# Fitting a nanobody to a Lutibacter prolyl isomerase

The site on this target mixes oily side chains with charged groups and exposed backbone. A binder has to cover the oily parts closely without stranding polar atoms that would otherwise bond to water, and it has to do so with loops that can hold their shape.

The target is a peptidyl-prolyl cis-trans isomerase from Lutibacter sp. HS1-25, and the binder is a 121-residue nanobody. Every structure and binding outcome here is computed, with nothing measured in the lab.

Target sequence: MPPSLGFGFYDRNNVPAGSVLIFDIKILKISTPEDEILAYLAENELEAQKSETGLYYIINKQGEGAVPTANSNVTVAYKGYFTNGTVFDQSDNGISFNLSQVIKGWQEGITYFNEGGEGILLIPPYLGYGYTDRLGIPAGSVLIFEIKLVKINN

Starting nanobody: QVQLVESGGGSVQAGGSLRLSCAASGVTLSDYANGWFRQAPGKQREFVAAIMPSPSIIYYADSVKGRFTITRDNAKNTMYLQMDSLKPEDTAVYYCNARLPFRVTEEGNYWGQGTQVTVSS

This is the structural model for those sequences.
Amino acid sequence: MPPSLGFGFYDRNNVPAGSVLIFDIKILKISTPEDEILAYLAENELEAQKSETGLYYIINKQGEGAVPTANSNVTVAYKGYFTNGTVFDQSDNGISFNLSQVIKGWQEGITYFNEGGEGILLIPPYLGYGYTDRLGIPAGSVLIFEIKLVKINN
Amino acid sequence: QVQLVESGGGSVQAGGSLRLSCAASGVTLSDYANGWFRQAPGKQREFVAAIMPSPSIIYYADSVKGRFTITRDNAKNTMYLQMDSLKPEDTAVYYCNARLPFRVTEEGNYWGQGTQVTVSS
């Protein structure tokens, strides 16, 4: 930052008028959720597809058979964590639910897999829990899920 | 029908202990995020503790860390809250909760009726 943004041209304690001031100013980068996702992908040497909603996803195993719709009842095994690696939720054997009842990133992202498919969803906050603190999930969190679509129940 | 039934509330002196239980029927607790919440008169309901479907993932409110311990017994389909070193500020109705992870609707969000905890100075 130039000195004129700090003190202007007025005399303050121990600083004569007209002095050149050196500030150790660190400009905090304004990071978007997309920037955070892209940084995570780069750090882990991953390539993801991006949907029109802004969901990032990786298909490790497409699976076979049926594809769920946004209203399907499914069983999904998952591990949910933040970009720093902290796990906030996990179910190794899977939990059954209607896709209509869950965050938008899952409603969309699970539909990209056939039954038995596996991959990673990288979800910006507006497709996740949004910008309000939730139990164990800070406001504005990017969510990363390793998922397995174990079964389409209907 | 899904039912969550709290028990174990009561009156104790400050520094004492109580153990709350939440017995579930009509739902398997280990498929849900399970929580304890409390509400003092005239105040908003506040979070106390939670245990996720993976039992190694546990959260506590800062005000109860180190004093309260949440556990779940999957065989009994029952969740517990061990409350130690109780303070008058812990006086409230305590509610258990079972909630589907990642949900945005009220479906799959179940509450008990509550149990009173009173801590005297």
């Amino acid at each position: 930052m130039p000195p004129s943004l700090g003190f202007g041209f007025y005399d303050r304690n121990n600083v004569p008028a007209g002095s050149v001031l050196i500030f150790d100013i660190k400009i905090l980068k304004i990071s978007t959720p997309e920037d955070e996702i892209l940084a995570y992908l780069a750090e882990n040497e991953l390539e993801a597809q991006k949907s029109e909603t802004g969901l990032y996803y990786i298909i490790n195993k497409q699976g076979e058979g049926a594809v769920p719709t946004a209203n399907s009842n499914v069983t999904v095994a998952y591990k949910g964590y933040f970009t720093n690696g902290t796990v906030f939720d996990q179910s190794d054997n899977g939990i059954s639910f209607n896709l209509s009842q869950v965050i938008k990133g899952w409603q969309e992202g699970i539909t990209y897999f056939n039954e038995g498919g596996e991959g990673i969803l990288l979800i910006p906050p507006y497709l996740g829990y949004g910008y309000t603190d939730r139990l164990g999930i800070p406001a504005g969190s990017v969510l990363i899920f390793e998922i397995k679509l174990v079964k389409i129940n209907n | 029908q899904v039912q969550l039934v709290e028990s174990g509330g009561g009156s104790v002196q400050a520094g004492g202990s109580l153990r709350l239980s939440c017995a579930a029927s009509g739902v398997t607790l280990s498929d849900y995020a399970n929580g304890w919440f409390r509400q003092a008169p005239g105040k908003q309901r506040e979070f106390v503790a939670a245990i996720m479907p993976s039992p190694s993932i546990i959260y506590y409110a800062d005000s109860v860390k180190g004093r309260f311990t949440i556990t779940r017994d999957n065989a009994k389909n029952t969740m517990y809250l061990q409350m130690d070193s109780l303070k008058p500020e812990d006086t409230a109705v305590y509610y258990c909760n079972a909630r589907l992870p990642f949900r945005v609707t009220e479906e799959g969000n179940y509450w008990g009726q509550g149990t009173q905890v009173t801590v005297s100075s």

Residues are numbered sequentially along each chain, without an antibody numbering scheme. Each mutant makes one edit to the incumbent, the best design so far, and is compared with it.

## The three binding loops

Problem: The starting nanobody has no reliable modelled pose, so its contacts are unknown. Judge the mutant that changes isoleucine 57 to leucine, in CDR2: does predicted binding drop?

Solution: Yes, it drops, and the incumbent stays. The edit only moves a branch along the side chain, and with the mutant's pose also uncertain, no contact explains the loss.

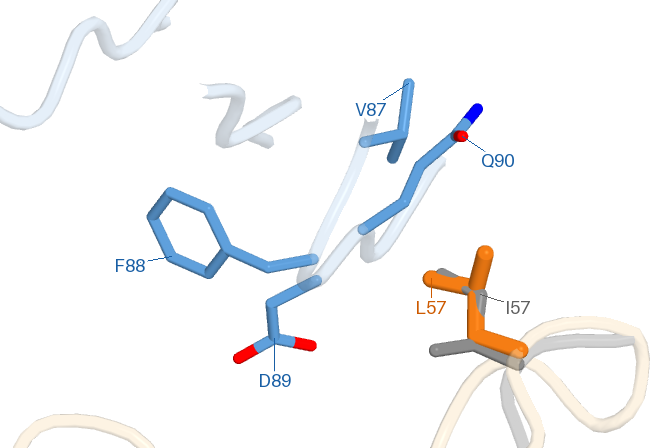
Isoleucine 57 to leucine near target Val87, Phe88, Asp89 and Gln90, with the old side chain in gray, the new one in orange and target residues in blue. The close-ups each come from a single predicted structure, whose polar contacts are dashed; some don't hold up in repeat predictions, and the text doesn't count them.

Problem: The same unplaced residue can take a charge. Does changing isoleucine 57 to lysine leave predicted affinity intact?

Solution: No, predicted affinity falls. Lysine is long, flexible and costly to bury, but the complex remains too uncertain to blame any of those traits.

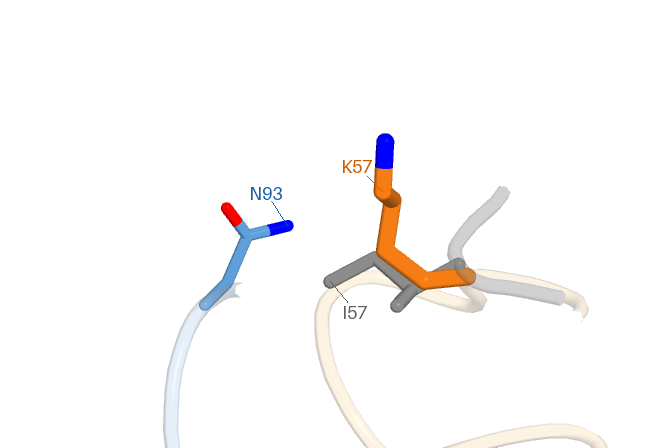
Isoleucine 57 to lysine near target Asn93, with the old binder laid onto the new pose.

Problem: Binder Asp31, in CDR1, has no established partner either. Does changing aspartate 31 to asparagine make the binder stickier in the model?

Solution: No, it is predicted to be about equally sticky, and the edit is not kept. Asn31 rests against target Ile95. Since the edit removes a charge while preserving size, that charge seems to matter little at this stage.

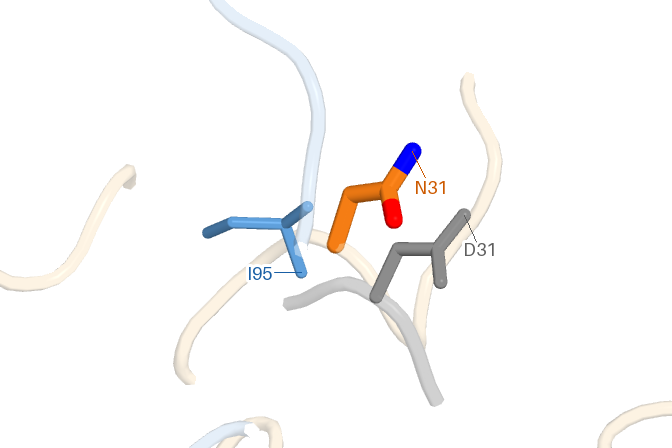
Aspartate 31 to asparagine, beside target Ile95.

Problem: In CDR3, the contacts of binder Val104 are still undefined. Judge the mutant that changes valine 104 to asparagine: does computed binding drop?

Solution: Yes, it drops. A small hydrophobic group becomes a polar amide, but no dependable pose emerges to show why that hurts.

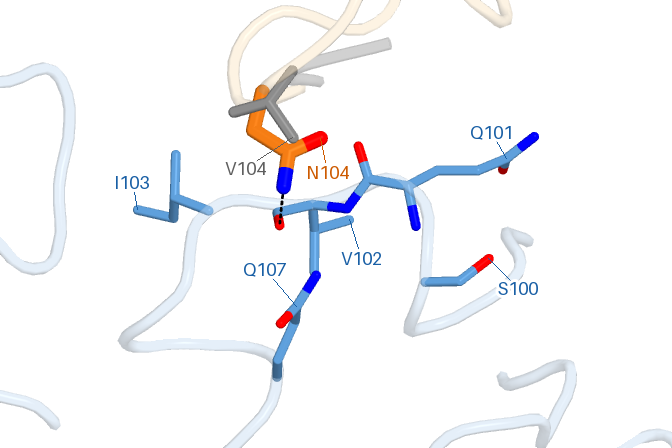
Valine 104 to asparagine, near target Ser100, Gln101, Val102, Ile103 and Gln107.

Problem: Its neighbour, binder Thr105, is likewise unplaced. Does changing threonine 105 to tyrosine leave modelled affinity intact?

Solution: No, modelled affinity declines. The large ring does not settle the complex, and the cause stays unclear. The starting sequence is still the incumbent.

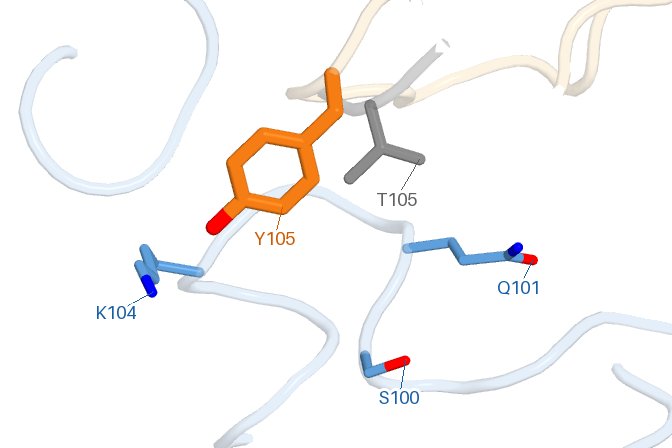
Threonine 105 to tyrosine, near target Ser100, Gln101 and Lys104.

## CDR2 and the middle of CDR3

Problem: Binder Pro53 sits in CDR2, with no contacts that can be trusted. Does changing proline 53 to isoleucine make the binder stickier in the model?

Solution: Yes, it is predicted to be stickier, and this mutant becomes the incumbent. It has a credible pose, in which Ile53 packs against target Ile95 and its backbone hydrogen-bonds to target Asp89. Proline has no backbone NH to donate, so the edit plausibly supplies both a donor and a hydrophobic partner for this stretch of strands.

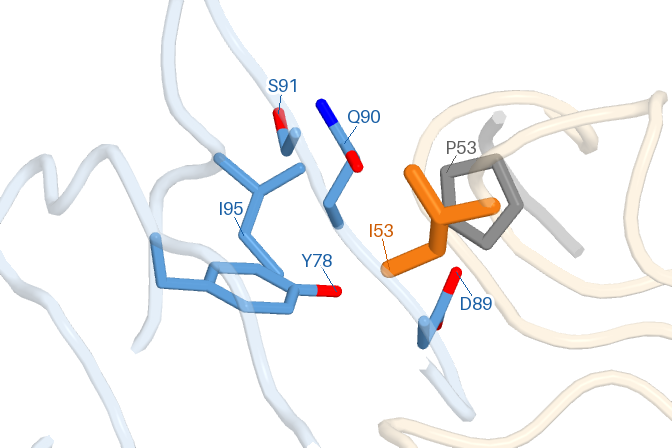
Proline 53 to isoleucine, among target Tyr78, Asp89, Gln90, Ser91 and Ile95.

Problem: In CDR3, binder Phe102 sits in a pocket formed by target Tyr78, Val102, Ile103, Trp106 and Phe145. Its backbone hydrogen-bonds to target Tyr129 and to the backbone of Ile103. Judge the mutant that changes phenylalanine 102 to leucine: does predicted binding drop?

Solution: No, it climbs sharply, and Leu102 is carried forward. Leucine keeps the hydrogen bonds and most of the packing, trading target Tyr78 for Phe97. Elsewhere, binder Pro101 reaches target Phe97, and binder Ile53 settles against target Asp89 and Ser91. The smaller side chain probably lets both loops seat more closely.

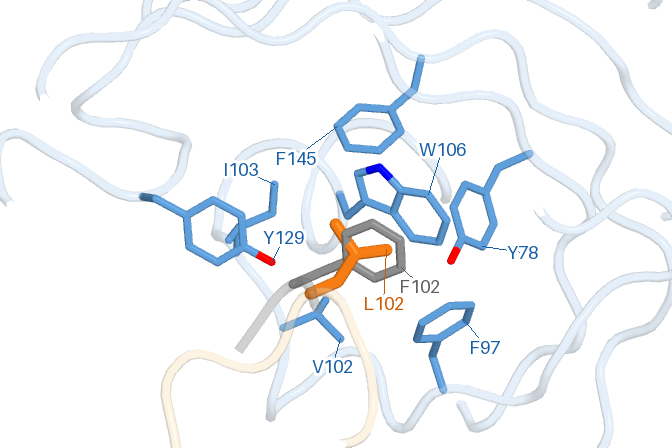
Phenylalanine 102 to leucine, surrounded by target Tyr78, Phe97, Val102, Ile103, Trp106, Tyr129 and Phe145.

Problem: Binder Ile53 now touches target Asp89, Ser91 and Ile95, and keeps its backbone bond to Asp89. Does changing isoleucine 53 to arginine leave predicted affinity intact?

Solution: No, predicted affinity drops, so Ile53 stays. Arginine forms a salt bridge with Asp89 but gives up isoleucine's packing and backbone bond. Binder Met52 loses Asp89 too, and binder Ser54 loses its hydrogen bonds to target Asp89 and Gln90. New packing by binder Phe37 on target Leu135, and by binder Leu102 on target Tyr78, does not compensate. The charge pair seems to be worth less than the close fit it disrupts.

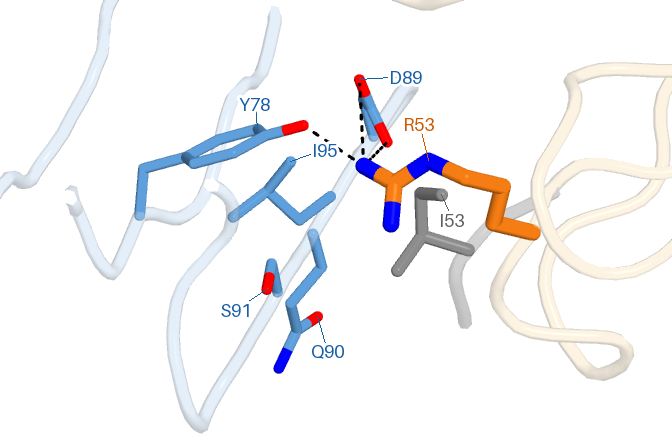
Isoleucine 53 to arginine, with target Tyr78, Asp89, Gln90, Ser91 and Ile95.

Problem: Binder Tyr59, in CDR2, lies against target Leu135 and Gly136 and hydrogen-bonds to the backbone of target Phe88. Does changing tyrosine 59 to lysine make the binder stickier in the model?

Solution: No, it is predicted to be less sticky, and the edit is discarded. Lysine touches Phe88 but loses the bond and the loop contacts. Binder Phe37 and Arg99 pick up target Leu135 as binder Ala50 leaves it, while binder Ile53 slips off target Ser91 and binder Ser54 loses its bond to target Asp89. A flat ring probably covers this loop better than a flexible, charged chain.

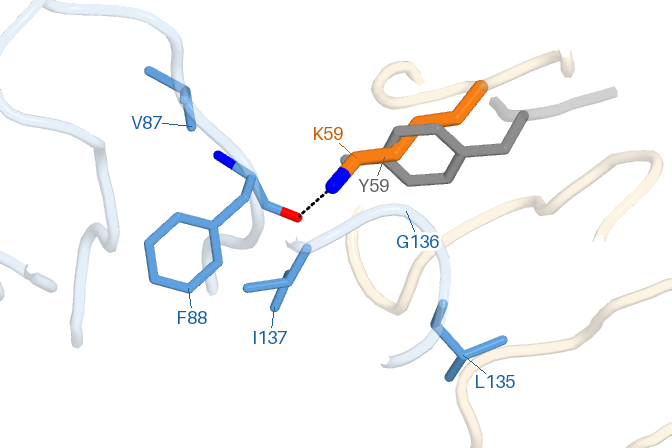
Tyrosine 59 to lysine, near target Val87, Phe88, Leu135, Gly136 and Ile137.

Problem: Binder Leu102 contacts target Phe97, Val102, Ile103, Trp106 and Phe145, with backbone bonds to Ile103 and Tyr129. Judge the mutant that changes leucine 102 to tyrosine: does computed binding drop?

Solution: Yes, it drops steeply, and the model can no longer place the binder reliably. Tyrosine likely asks the pocket to accept both extra bulk and a hydroxyl that is expensive to bury. Leu102 stays.

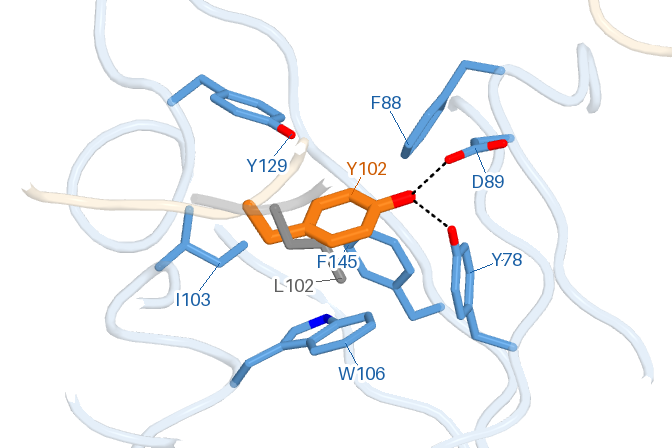
Leucine 102 to tyrosine, with target Tyr78, Phe88, Asp89, Ile103, Trp106, Tyr129 and Phe145.

## CDR3 positions 100 to 102

Problem: Binder Leu100 makes no consistent contact with the target. Does changing leucine 100 to proline leave predicted affinity intact?

Solution: No, predicted affinity actually increases by a wide margin, making this mutant the incumbent. Pro100 has no lasting target contact either, but the interface shifts. Binder Arg103 gains a hydrogen bond to target Gln101, and the backbone of binder Val104 switches its bond from Gln101 to target Arg134. Binder Ala50 leaves target Leu135, and binder Tyr59 loses its bond to target Phe88.

These exchanges alone do not obviously explain so large a gain. Proline restricts backbone rotation, so together with binder Pro101 it may hold CDR3 in a shape that suits the pocket.

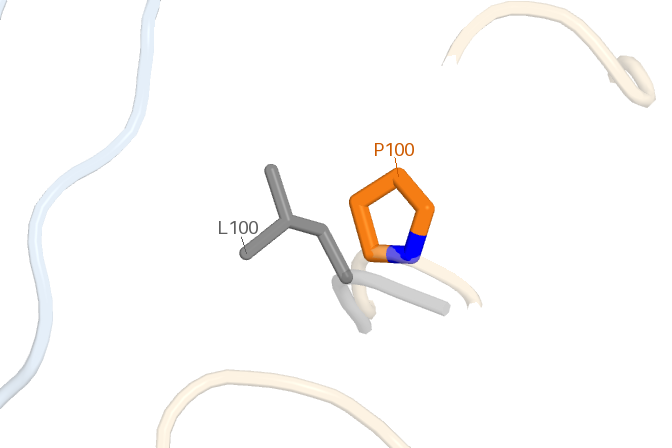
Leucine 100 to proline, with no target residue close enough to be drawn.

Problem: Next door, binder Pro101 rests on target Ile95 and Phe97. Does changing proline 101 to leucine make the binder stickier in the model?

Solution: No, it is predicted to be far less sticky, and Pro101 stays. Leucine abandons both partners, touching target Asp89 and making a backbone bond to target Tyr129 instead. Binder Ala50 regains target Leu135, but binder Ile53 loses target Ser91, and binder Ser54 and Val104 lose their bonds to target Gln90 and Arg134, respectively. Proline probably serves as both a compact hydrophobic contact and a brace for the loop.

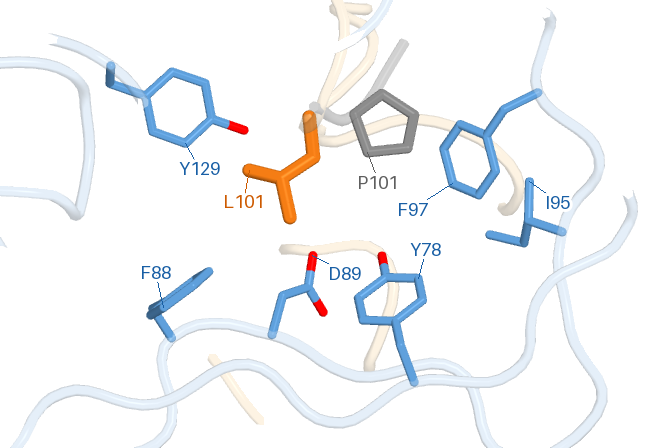
Proline 101 to leucine, with target Tyr78, Phe88, Asp89, Ile95, Phe97 and Tyr129.

Problem: In this incumbent, binder Leu102 packs against target Phe97, Val102, Trp106 and Phe145, still bonding through its backbone to Ile103 and Tyr129. Judge the mutant that changes leucine 102 to glycine: does predicted binding drop?

Solution: Yes, it drops heavily, and the edit is rejected. The pose becomes uncertain. Glycine could in principle make the same backbone bonds, but it presumably leaves the pocket empty and loosens the loop.

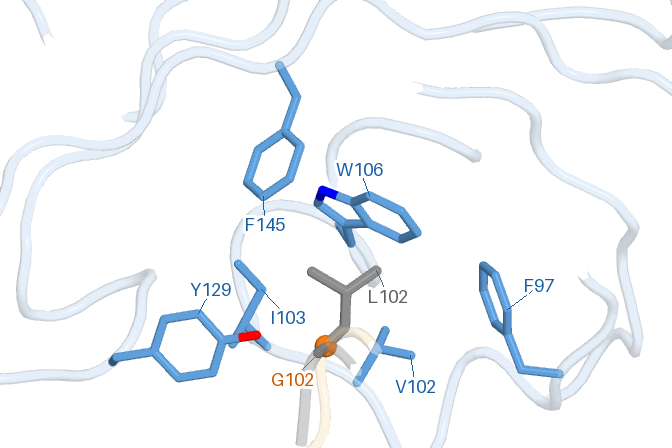
Leucine 102 to glycine, with target Phe97, Val102, Ile103, Trp106, Tyr129 and Phe145.

Problem: Binder Leu102 holds those same pocket contacts, with Pro100 now in the loop. Does changing leucine 102 to phenylalanine, the starting residue, leave modelled affinity intact?

Solution: No, modelled affinity falls, so leucine stays. The ring keeps leucine's contacts and adds target Tyr78 and Ile95. However, binder Ile53 loses its packing on target Asp89 and Ser91, and binder Pro101 loses target Phe97, the very contacts that arrived with leucine. The ring appears to touch more of the pocket at its neighbours' expense.

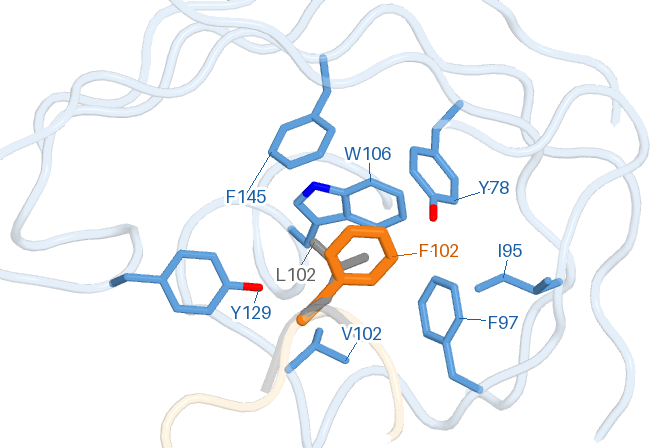
Leucine 102 to phenylalanine, with target Tyr78, Ile95, Phe97, Val102, Trp106, Tyr129 and Phe145.

## CDR2 position 57

Problem: Binder Ile57 now lies along target Val87, Phe88 and Asp89. Does changing isoleucine 57 to tryptophan make the binder stickier in the model?

Solution: No, it is predicted to be much less sticky, with no trustworthy pose, and the incumbent stands. The indole may be too bulky here. Leucine and lysine also fared worse, so isoleucine's particular shape may matter, although those edits were made before the binder had a settled pose.

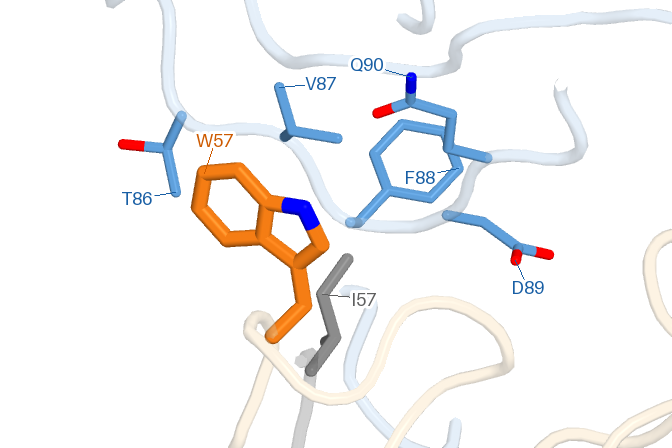
Isoleucine 57 to tryptophan, near target Thr86, Val87, Phe88, Asp89 and Gln90.

## The whole interface

The best design carries three edits: proline 53 to isoleucine, leucine 100 to proline and phenylalanine 102 to leucine. It is predicted to bind far better than the start, with a confidently modelled interface.

Final nanobody: QVQLVESGGGSVQAGGSLRLSCAASGVTLSDYANGWFRQAPGKQREFVAAIMISPSIIYYADSVKGRFTITRDNAKNTMYLQMDSLKPEDTAVYYCNARPPLRVTEEGNYWGQGTQVTVSS

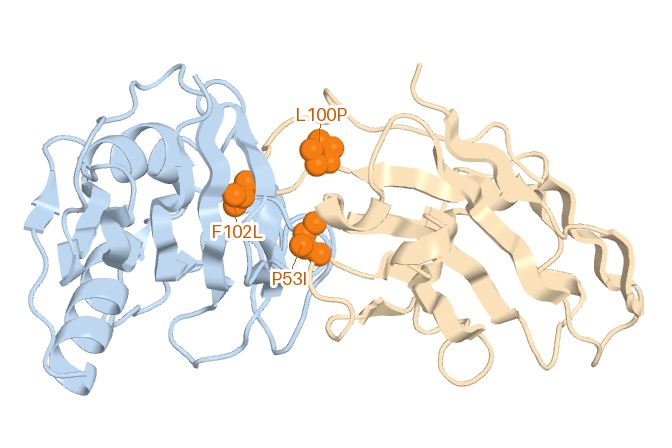
The final complex, with the target in pale blue, the binder in pale orange and the side chains that differ from the start as orange spheres.

For the pocket lined by target Phe97, Val102, Trp106 and Phe145, the predictions favor a medium-sized aliphatic side chain: leucine at binder position 102, with its backbone bonded to target Ile103 and Tyr129. They also favor prolines just before it, at 100 apparently for loop shape and at 101 to cover target Ile95 and Phe97.

Along target Val87 to Ser91, they favor isoleucines at binder positions 53 and 57, with backbone hydrogen bonds from positions 53 and 54. Binder Tyr59 covers target Leu135 and Gly136, helped at Leu135 by framework Phe47, while binder Arg103 and Val104 bond to target Gln101 and Arg134.

The choices to avoid, in these models, are an aromatic ring or glycine at 102, leucine in place of either CDR3 proline, tryptophan at 57, and long positive side chains at 53, 57 or 59, even where a salt bridge is available.